The surface this nanobody covers is a patchwork of helices and loops, with a pair of histidines, a short proline-containing loop and the last few residues of the chain. It belongs to a bacterial methylated-DNA--[protein]-cysteine S-methyltransferase, a DNA repair protein.

The target sequence, which may be a single domain: MTAFQKLCYDTLKHHVPAGSVTTYGNLAKLMKHPKAYRAVGTAMNKNPNAPEVPCHRVVKSNGELGDYAFGSNLKQKRLQEEGVQVVNNKIVNFKDICL

The starting nanobody: EVQLVESGGGVVQPGGSLRLSCAASGFTVSNAQMYWYRQAAGIERELIASINVSGYLYYVDSVKGRFTISRDNSENTMYLQMNSLRAEDTGLYYCTALFFADPFDVNGDILEYWGQGTLVTVSS

The two are predicted to dock like this:
């Protein structure tokens, strides 16, 4: 696990509790590496501790769920268990719960 | 200028109650995701409760049923009501706010502010 990956996982745990989501770009900004959104995507795919490190809460900037290492159906299920509504692969009320 | 000022900390006996306040200026509390963190001596700071823009509440398991987060938009203040306090609740309590610099651009810059903390001591 690289220092970047550890920072990414710690930042995600620290700022994005159940009931909220973030984007790859926003997580990169929270990490103070605003241009590193592709590397954030790689870190989410390589996450060794799902769901404790909640990579299912990282979605696309338009509110679409995007890919998940364990499949899109499980990503949607985990979000729904946390009270996040998903319709047609998109987060309902995305602006209100995104950070 | 953005500021967060915590108040309401103090010394209480086990089983007692306290209400913490986080008075905000420079932004509107209803437009921010807001958090309470706690830091005990020798331990990492931990998230204990949050409220997002839509009013969705989160609590860590150790405080569920005992603590209640709320906000009052007219006073621009967030609260943490702490009941049935235990010795393990002793620590420095911080409020935090995250919000978009432009509230109409959820892909834009994110601003993060911390208060200085208010001390809660639970001892007999």
């Amino acid at each position: 696990m690289t220092a970047f990956q550890k920072l990414c996982y710690d930042t995600l745990k620290h700022h994005v509790p159940a009931g909220s989501v973030t984007t790859y770009g926003n997580l990169a900004k929270l990490m103070k590496h605003p241009k590193a959104y592709r590397a954030v995507g790689t870190a989410m795919n390589k996450n060794p501790n799902a769901p404790e490190v909640p990579c299912h809460r990282v979605v696309k900037s338009n509110g679409e769920l995007g890919d998940y290492a364990f499949g899109s159906n499980l990503k949607q299920k985990r979000l729904q268990e946390e009270g996040v509504q998903v319709v047609n692969n998109k987060i309902v009320n995305f602006k209100d719960i995104c950070l | 200028e953005v500021q967060l000022v915590e108040s309401g900390g103090g010394v209480v006996q086990p089983g007692g109650s306290l209400r913490l306040s986080c008075a905000a200026s420079g932004f509107t509390v209803s437009n921010a995701q807001m958090y309470w963190y706690r830091q005990a001596a020798g331990i990492e700071r931990e998230l204990i409760a949050s409220i997002n823009v839509s009013g969705y509440l989160y609590y860590v398991d150790s405080v569920k049923g005992r603590f209640t987060i709320s906000r009052d938009n007219s006073e621009n203040t967030m609260y943490l009501q702490m009941n049935s306090l235990r010795a393990e609740d002793t620590g420095l309590y911080y409020c935090t706010a995250l919000f978009f610099a432009d509230p109409f651009d959820v892909n834009g810059d994110i601003l993060e502010y911390w208060g200085q903390g208010t001390l809660v001591t639970v001892s007999s």

Residues are numbered sequentially along each chain, with no antibody scheme. Every structure and outcome here is a computer prediction, and none was measured at the bench. Each mutant is built on the best design so far and compared with it, and all substitutions are in the binder.

Ser54Tyr, in CDR2, is predicted to weaken binding severely. The serine only grazes the target's Asp96 and Ile97, and with tyrosine the binder cannot be placed reliably. There may be too little room here for a ring.

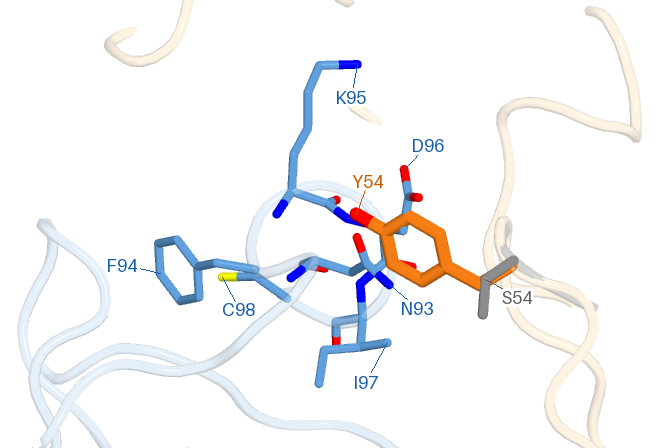
Ser54Tyr is overlaid on the earlier pose, with the old side chain gray, the new one orange and target residues Asn93 to Cys98 blue. Each close-up shows one of several predicted models, with close polar atoms joined by dashes; a bond that most other predictions lack is treated as absent in the text.

Gln33Phe, in CDR1, is predicted to strengthen binding and is carried forward. Glutamine hydrogen-bonds to the target's Ser20 and rests against Leu99. Phenylalanine gives up that bond but lies across Ile97, Cys98 and Leu99, a nonpolar stretch that probably suits an oily ring better than an amide.

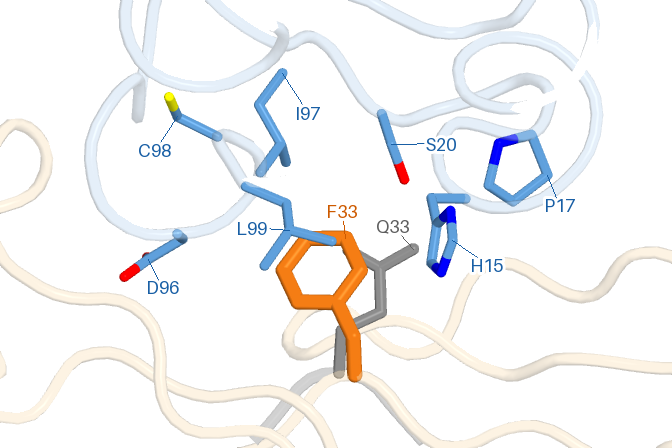
Gln33Phe is shown with target residues Ser20, Ile97, Cys98 and Leu99.

With Tyr35Phe, also in CDR1, predicted affinity decreases sharply. The ring still touches the target's His15 and also meets Pro17, but without the hydroxyl, the hydrogen bond to the His15 backbone is gone. Packing apparently cannot replace it.

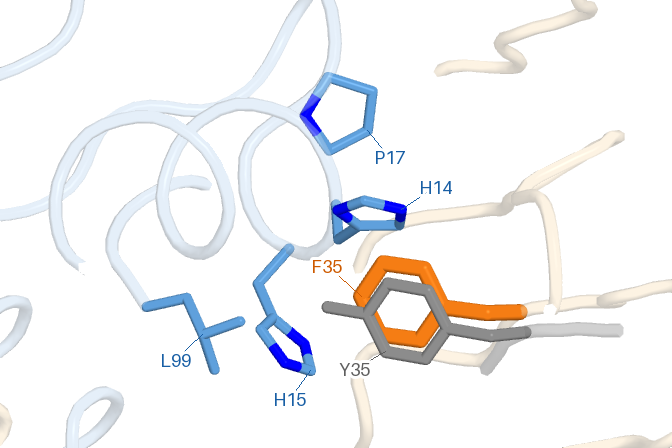
Tyr35Phe appears beside the target's His15 and Pro17.

Val53His, in CDR2, has a strongly negative predicted effect. Histidine keeps valine's contact with the target's Asp96 and adds a hydrogen bond to the Lys95 backbone, but its neighbors rearrange. The binder's Asn52 and Ser54 now bond to Asp96, while Asn52 lets go of the target's Gly19 and Ser20, and the binder's Phe33 loses Ile97. The new contacts seem a poor trade for the old.

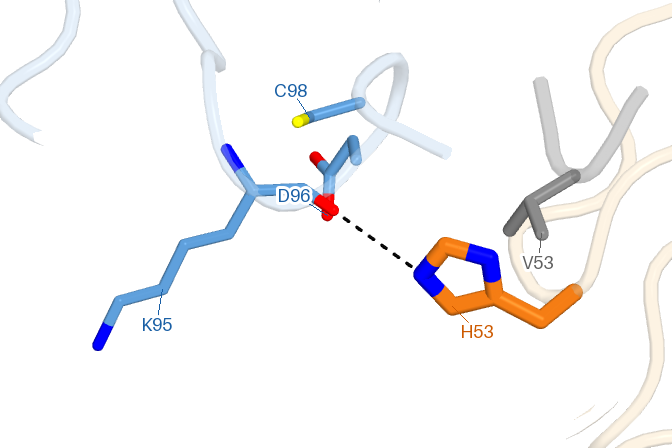
Val53His is drawn with target residues Lys95, Asp96 and Cys98.

Glu112Arg, in CDR3, is expected to reduce affinity greatly. Glutamate forms a salt bridge with the target's Lys32, whereas the arginine mutant yields no trustworthy complex. Setting one positive charge against another is the likely problem.

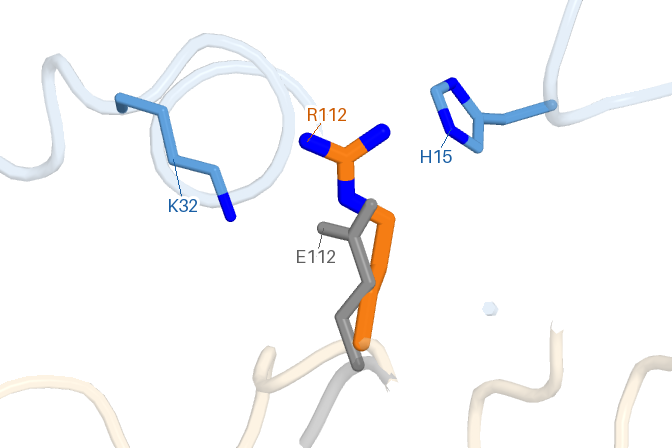
Glu112Arg is overlaid on the earlier pose near the target's His15 and Lys32.

Asn52Leu, in CDR2, is predicted to weaken binding drastically. Asparagine hydrogen-bonds to the target's Ser20 and the backbone of Gly19. Leucine is similar in size but has no polar group to do this, which may explain why the binder's position becomes uncertain.

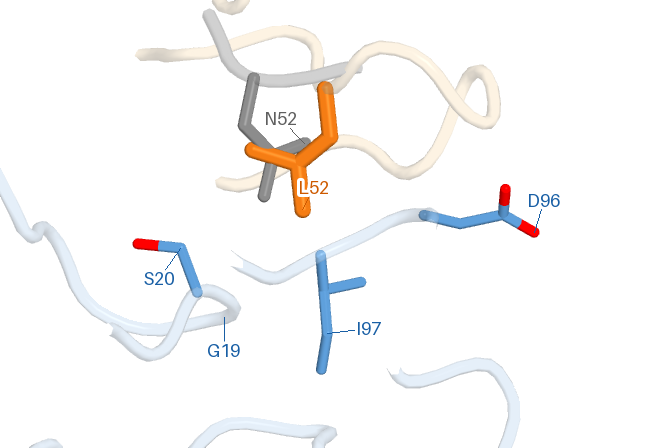
Asn52Leu is shown with target residues Gly19 and Ser20.

For Asn107Pro, in CDR3, the predicted effect is strongly negative. The asparagine bonds through its backbone to the target's Lys29, and both touches Ser61 and bonds to its backbone. With proline, no dependable arrangement emerges. Proline lacks a backbone NH and restricts how the chain bends, so it may distort this part of the loop.

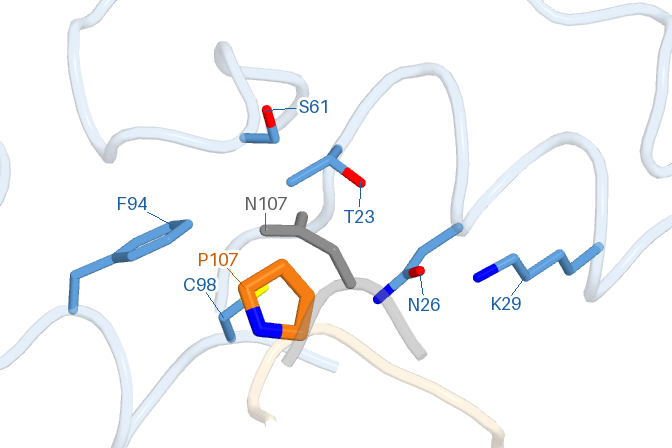
Asn107Pro appears with the target's Asn26, Lys29 and Ser61.

Asn52Arg in CDR2 together with Val106Phe in CDR3 is expected to reduce affinity steeply. Beforehand, the asparagine holds the target's Gly19 and Ser20, while the valine touches Phe94 and Lys95 and bonds through its backbone to Asn26. The mutant has no convincing fit. Both replacements are bulkier, and either could be responsible.

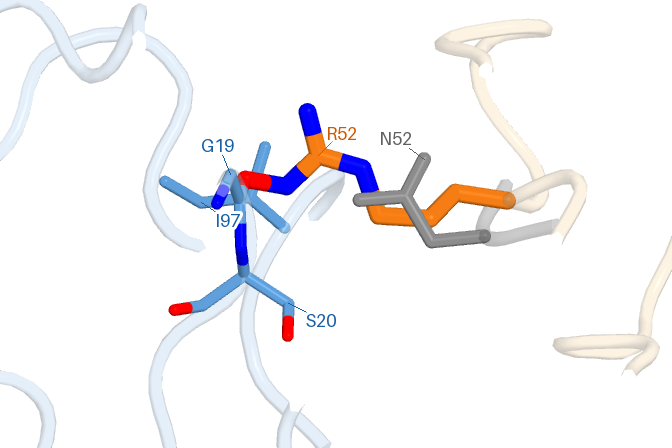
Asn52Arg is drawn with target residues Gly19, Ser20 and Ile97.

Asn107Asp leaves predicted affinity about the same, so asparagine stays. Aspartate preserves the backbone hydrogen bond to the target's Lys29 but drops the contacts with Ser61. Read alongside the proline mutant, this suggests that the backbone matters more here than the side chain's contacts.

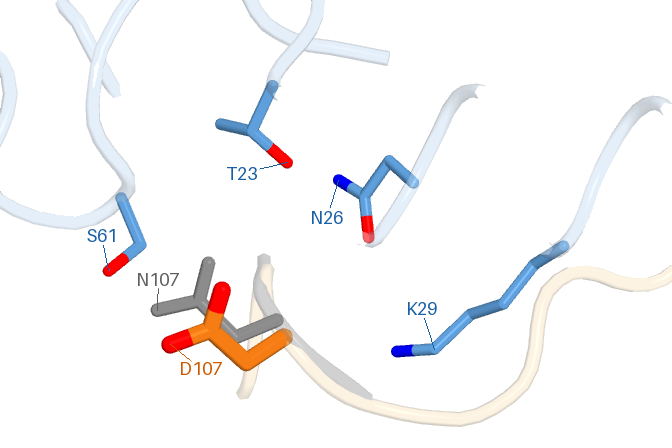
Asn107Asp is shown with the target's Lys29 and Ser61.

Combining Phe33Ile with Phe100Gly, in CDR3, is predicted to weaken binding severely. Both rings lie against the target's Cys98 and Leu99, with the first also reaching Ile97, and without them the binder finds no clear position. Lost nonpolar coverage is a plausible cause, though the two substitutions cannot be separated.

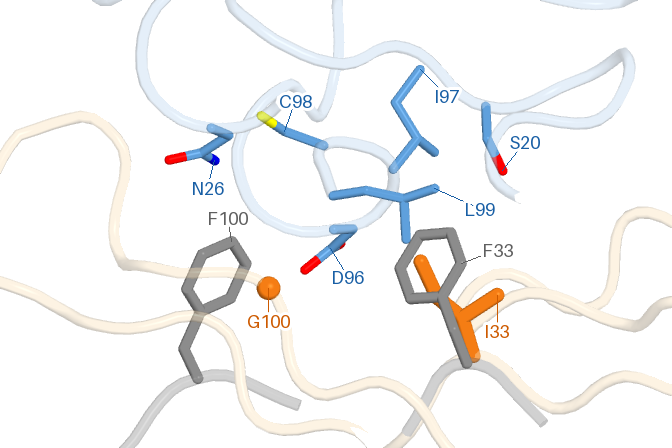
Phe33Ile and Phe100Gly appear with target residues Ile97, Cys98 and Leu99.

With Tyr58Arg in CDR2 plus Asn107Asp, predicted affinity decreases greatly. The tyrosine rests on the target's Pro17 and the asparagine meets Lys29 and Ser61, but the mutant complex is too uncertain to read. Since Asn107Asp alone is neutral, suspicion falls on arginine, a charged replacement for a ring that sits against proline.

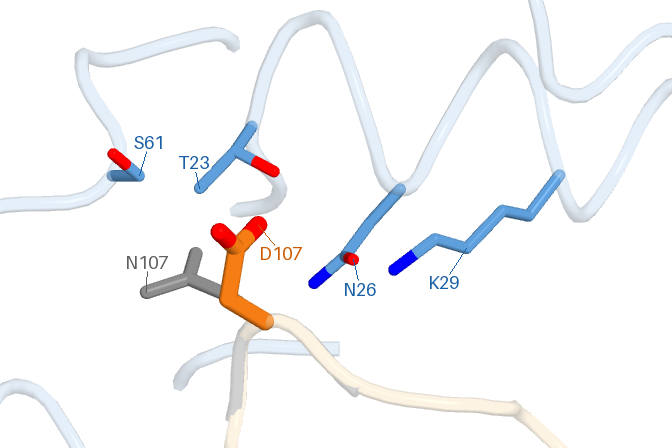
Asn107Asp is drawn with the target's Thr23, Asn26, Lys29 and Ser61.

Ser50Leu, in CDR2, has a large negative predicted effect. Serine just brushes the target's Pro17, and leucine makes fuller contact with it, but the binder's Phe100 loses the target's Cys98. The extra bulk may nudge the binder out of its fit elsewhere.

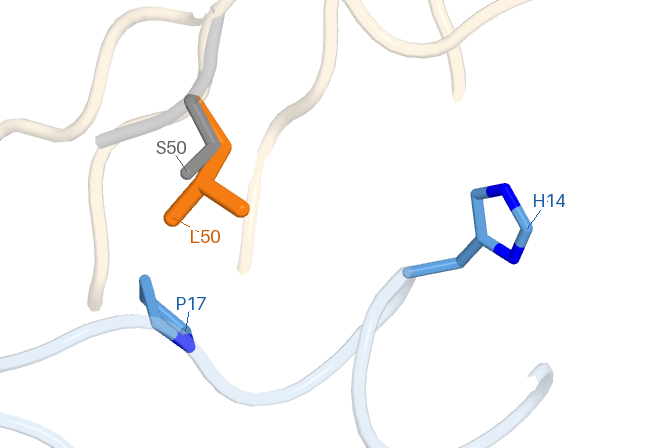
Ser50Leu is shown with target residues His14 and Pro17.

Phe33Asp with Tyr58Phe is expected to reduce affinity sharply. The old residues cover the target's Ile97 to Leu99 and Pro17. The mutant sits in a different pose, with aspartate hydrogen-bonding to the target's Asn73 and the new phenylalanine against Ala69 and Phe70. A charge probably suits the original nonpolar patch poorly, but neither substitution is tested alone.

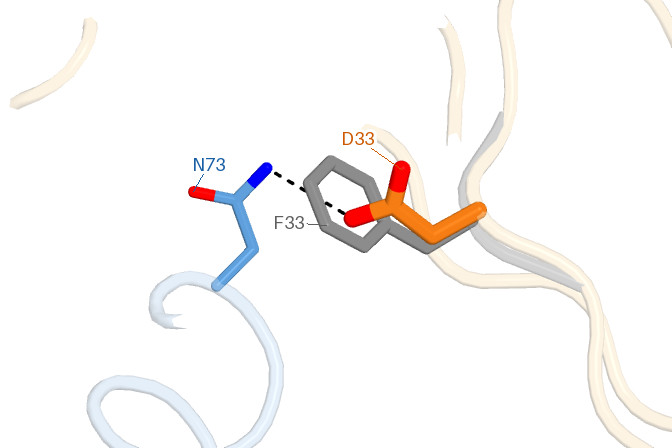
Phe33Asp appears beside the target's Asn73, with the earlier binder overlaid on the mutant.

Val53Arg with Tyr56Trp, both in CDR2, is expected to enhance affinity, and both join the best design so far. Arginine touches the target's Asp96, as valine did. Tryptophan keeps tyrosine's contact with Gly19, extends to Glu82 and Gly83, and hydrogen-bonds to the Ala18 backbone. Its broader ring and NH group offer a tempting explanation, but a positive charge near Asp96 could also help, so the credit belongs to the pair.

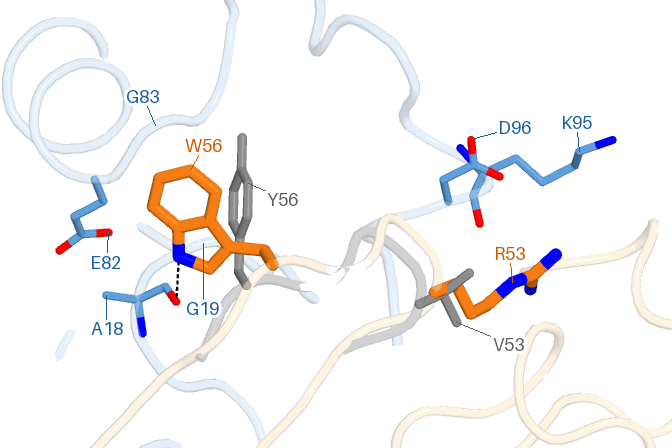
Tyr56Trp and Val53Arg are drawn with target residues Ala18, Gly19, Glu82, Gly83 and Asp96.

Phe100Pro is predicted to weaken binding greatly. Phenylalanine covers the target's Cys98 and Leu99, while proline makes no consistent contact. The binder's Val106 picks up Cys98, but its Ser54 loses a backbone bond to the target's Asp96, and its Ile110 parts from Lys29. Both the missing ring and a reshaped loop could contribute.

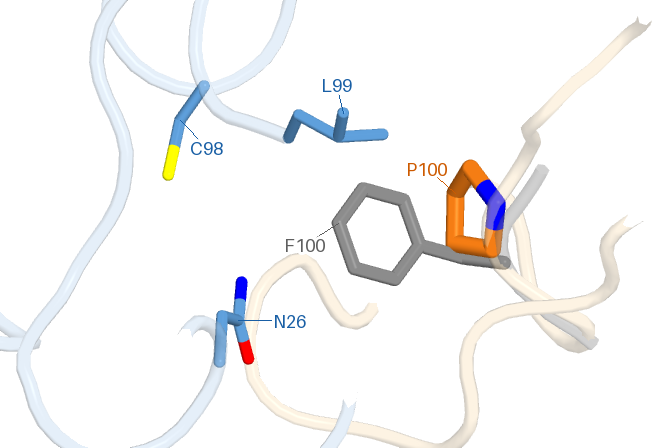
Phe100Pro is shown with the target's Asn26, Cys98 and Leu99.

For Tyr58Met, the predicted effect is negative. Methionine, like tyrosine, touches the target's Pro17, but the binder's framework residue Leu47 no longer does, and its Ser54 loses the backbone bond to Asp96. A flat ring may seat the proline better than a flexible chain.

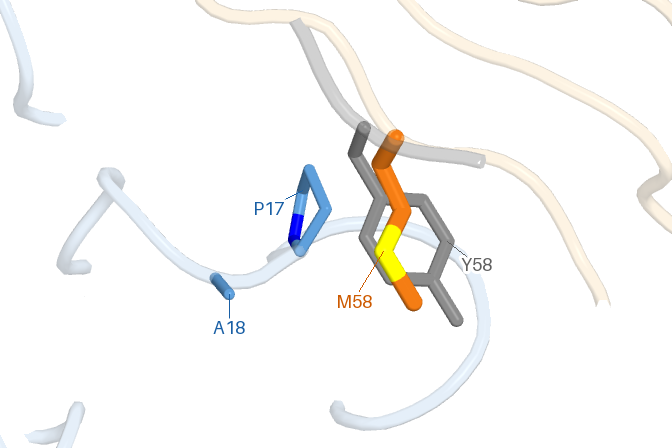
Tyr58Met appears with target residues Pro17 and Ala18.

With Phe33Tyr, predicted affinity decreases steeply. Tyrosine hydrogen-bonds to the backbone of the target's Ile97 and Cys98 and still lies against Cys98 and Leu99, but the packing with Ile97 disappears. The binder also loses the Ser54 bond to Asp96 and the Ile110 contact with Lys29. Even a hydroxyl that finds partners seems to disturb a site that favors a plain ring.

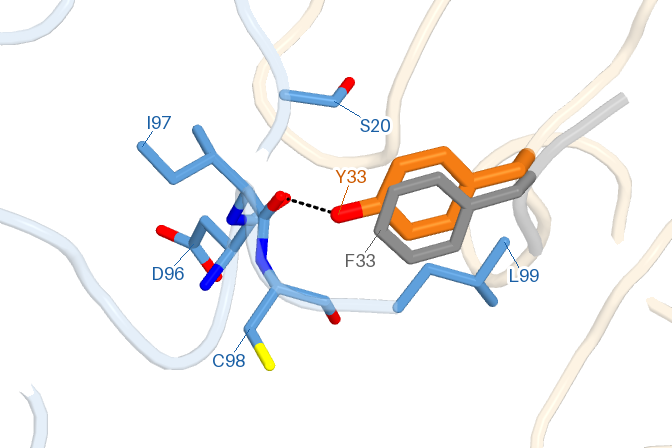
Phe33Tyr is drawn with the target's Ile97, Cys98 and Leu99.

Ser54Asp with Phe104Val, in CDR3, has a strongly negative predicted effect. Serine shares a backbone-to-backbone hydrogen bond with the target's Asp96. Aspartate instead presses against Asp96 and Ile97, bringing negative charges together. The binder's position 104 only skims the target's Lys95 with either side chain, so repulsion is the likelier cause, though it is not isolated.

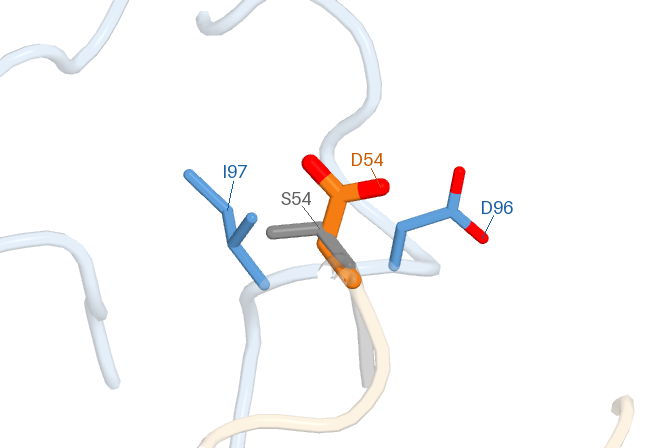
Ser54Asp is shown with target residues Asp96 and Ile97.

Leu98Asp, in CDR3, is predicted to strengthen binding and is kept. Leucine touches the target's His15 and Leu99. Aspartate stays against Leu99 and hydrogen-bonds to His15, whose ring can donate a hydrogen bond to a carboxylate. That pairing apparently outweighs the contacts lost by the binder's Val106 and Asn107 with the target's Phe94 and Ser61.

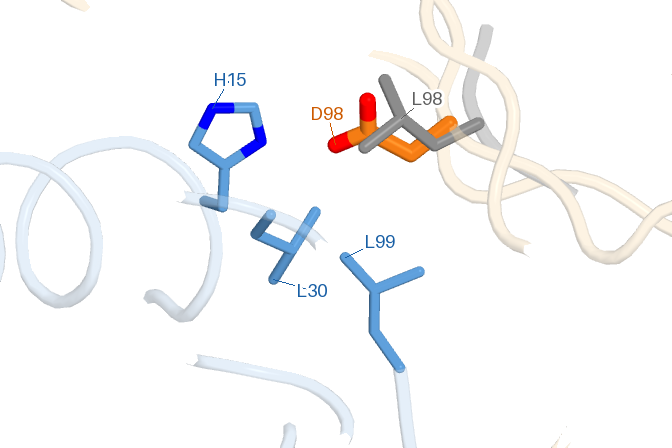
Leu98Asp appears with the target's His15, Leu30 and Leu99.

The best design overall carries Gln33Phe, Val53Arg, Tyr56Trp and Leu98Asp. It is predicted to bind far more strongly than the start, with a confidently modelled interface.

Its sequence: EVQLVESGGGVVQPGGSLRLSCAASGFTVSNAFMYWYRQAAGIERELIASINRSGWLYYVDSVKGRFTISRDNSENTMYLQMNSLRAEDTGLYYCTADFFADPFDVNGDILEYWGQGTLVTVSS

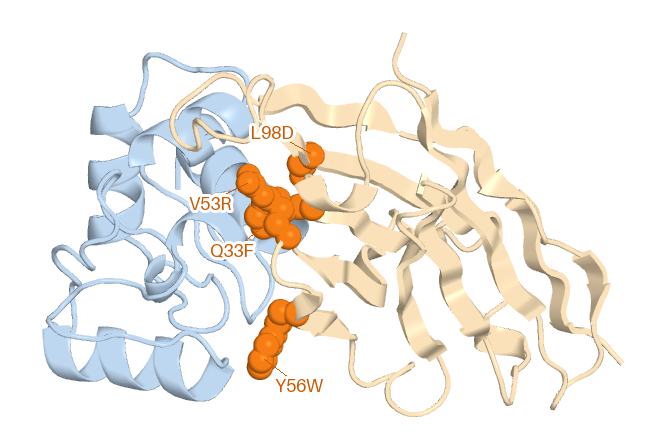
The whole final complex shows the target in pale blue, the binder in pale orange and side chains that differ from the start as orange spheres.

Against this target, the predictions favor aromatic rings on the nonpolar patches. That means phenylalanines at binder positions 33 and 100 over the target's Ile97 to Leu99, and tyrosine at 58 against its Pro17. Tryptophan at 56, by the target's Ala18 and Gly19, is favored in combination with arginine at 53, by its Asp96.

Around those rings, they favor well-matched polar partners: the binder's Tyr35 and Asp98 for the target's His15, Asn52 for Gly19 and Ser20, and Glu112 for Lys32. Binder positions 106 to 108 should keep their backbone bonds to the target's Asn26 and Lys29, with asparagine or aspartate acceptable at 107. In the binder, the predictions argue against bulk at 50 or 54, histidine at 53, polar groups at 33, proline at 100 or 107, a positive charge at 112 and probably a negative one at 54.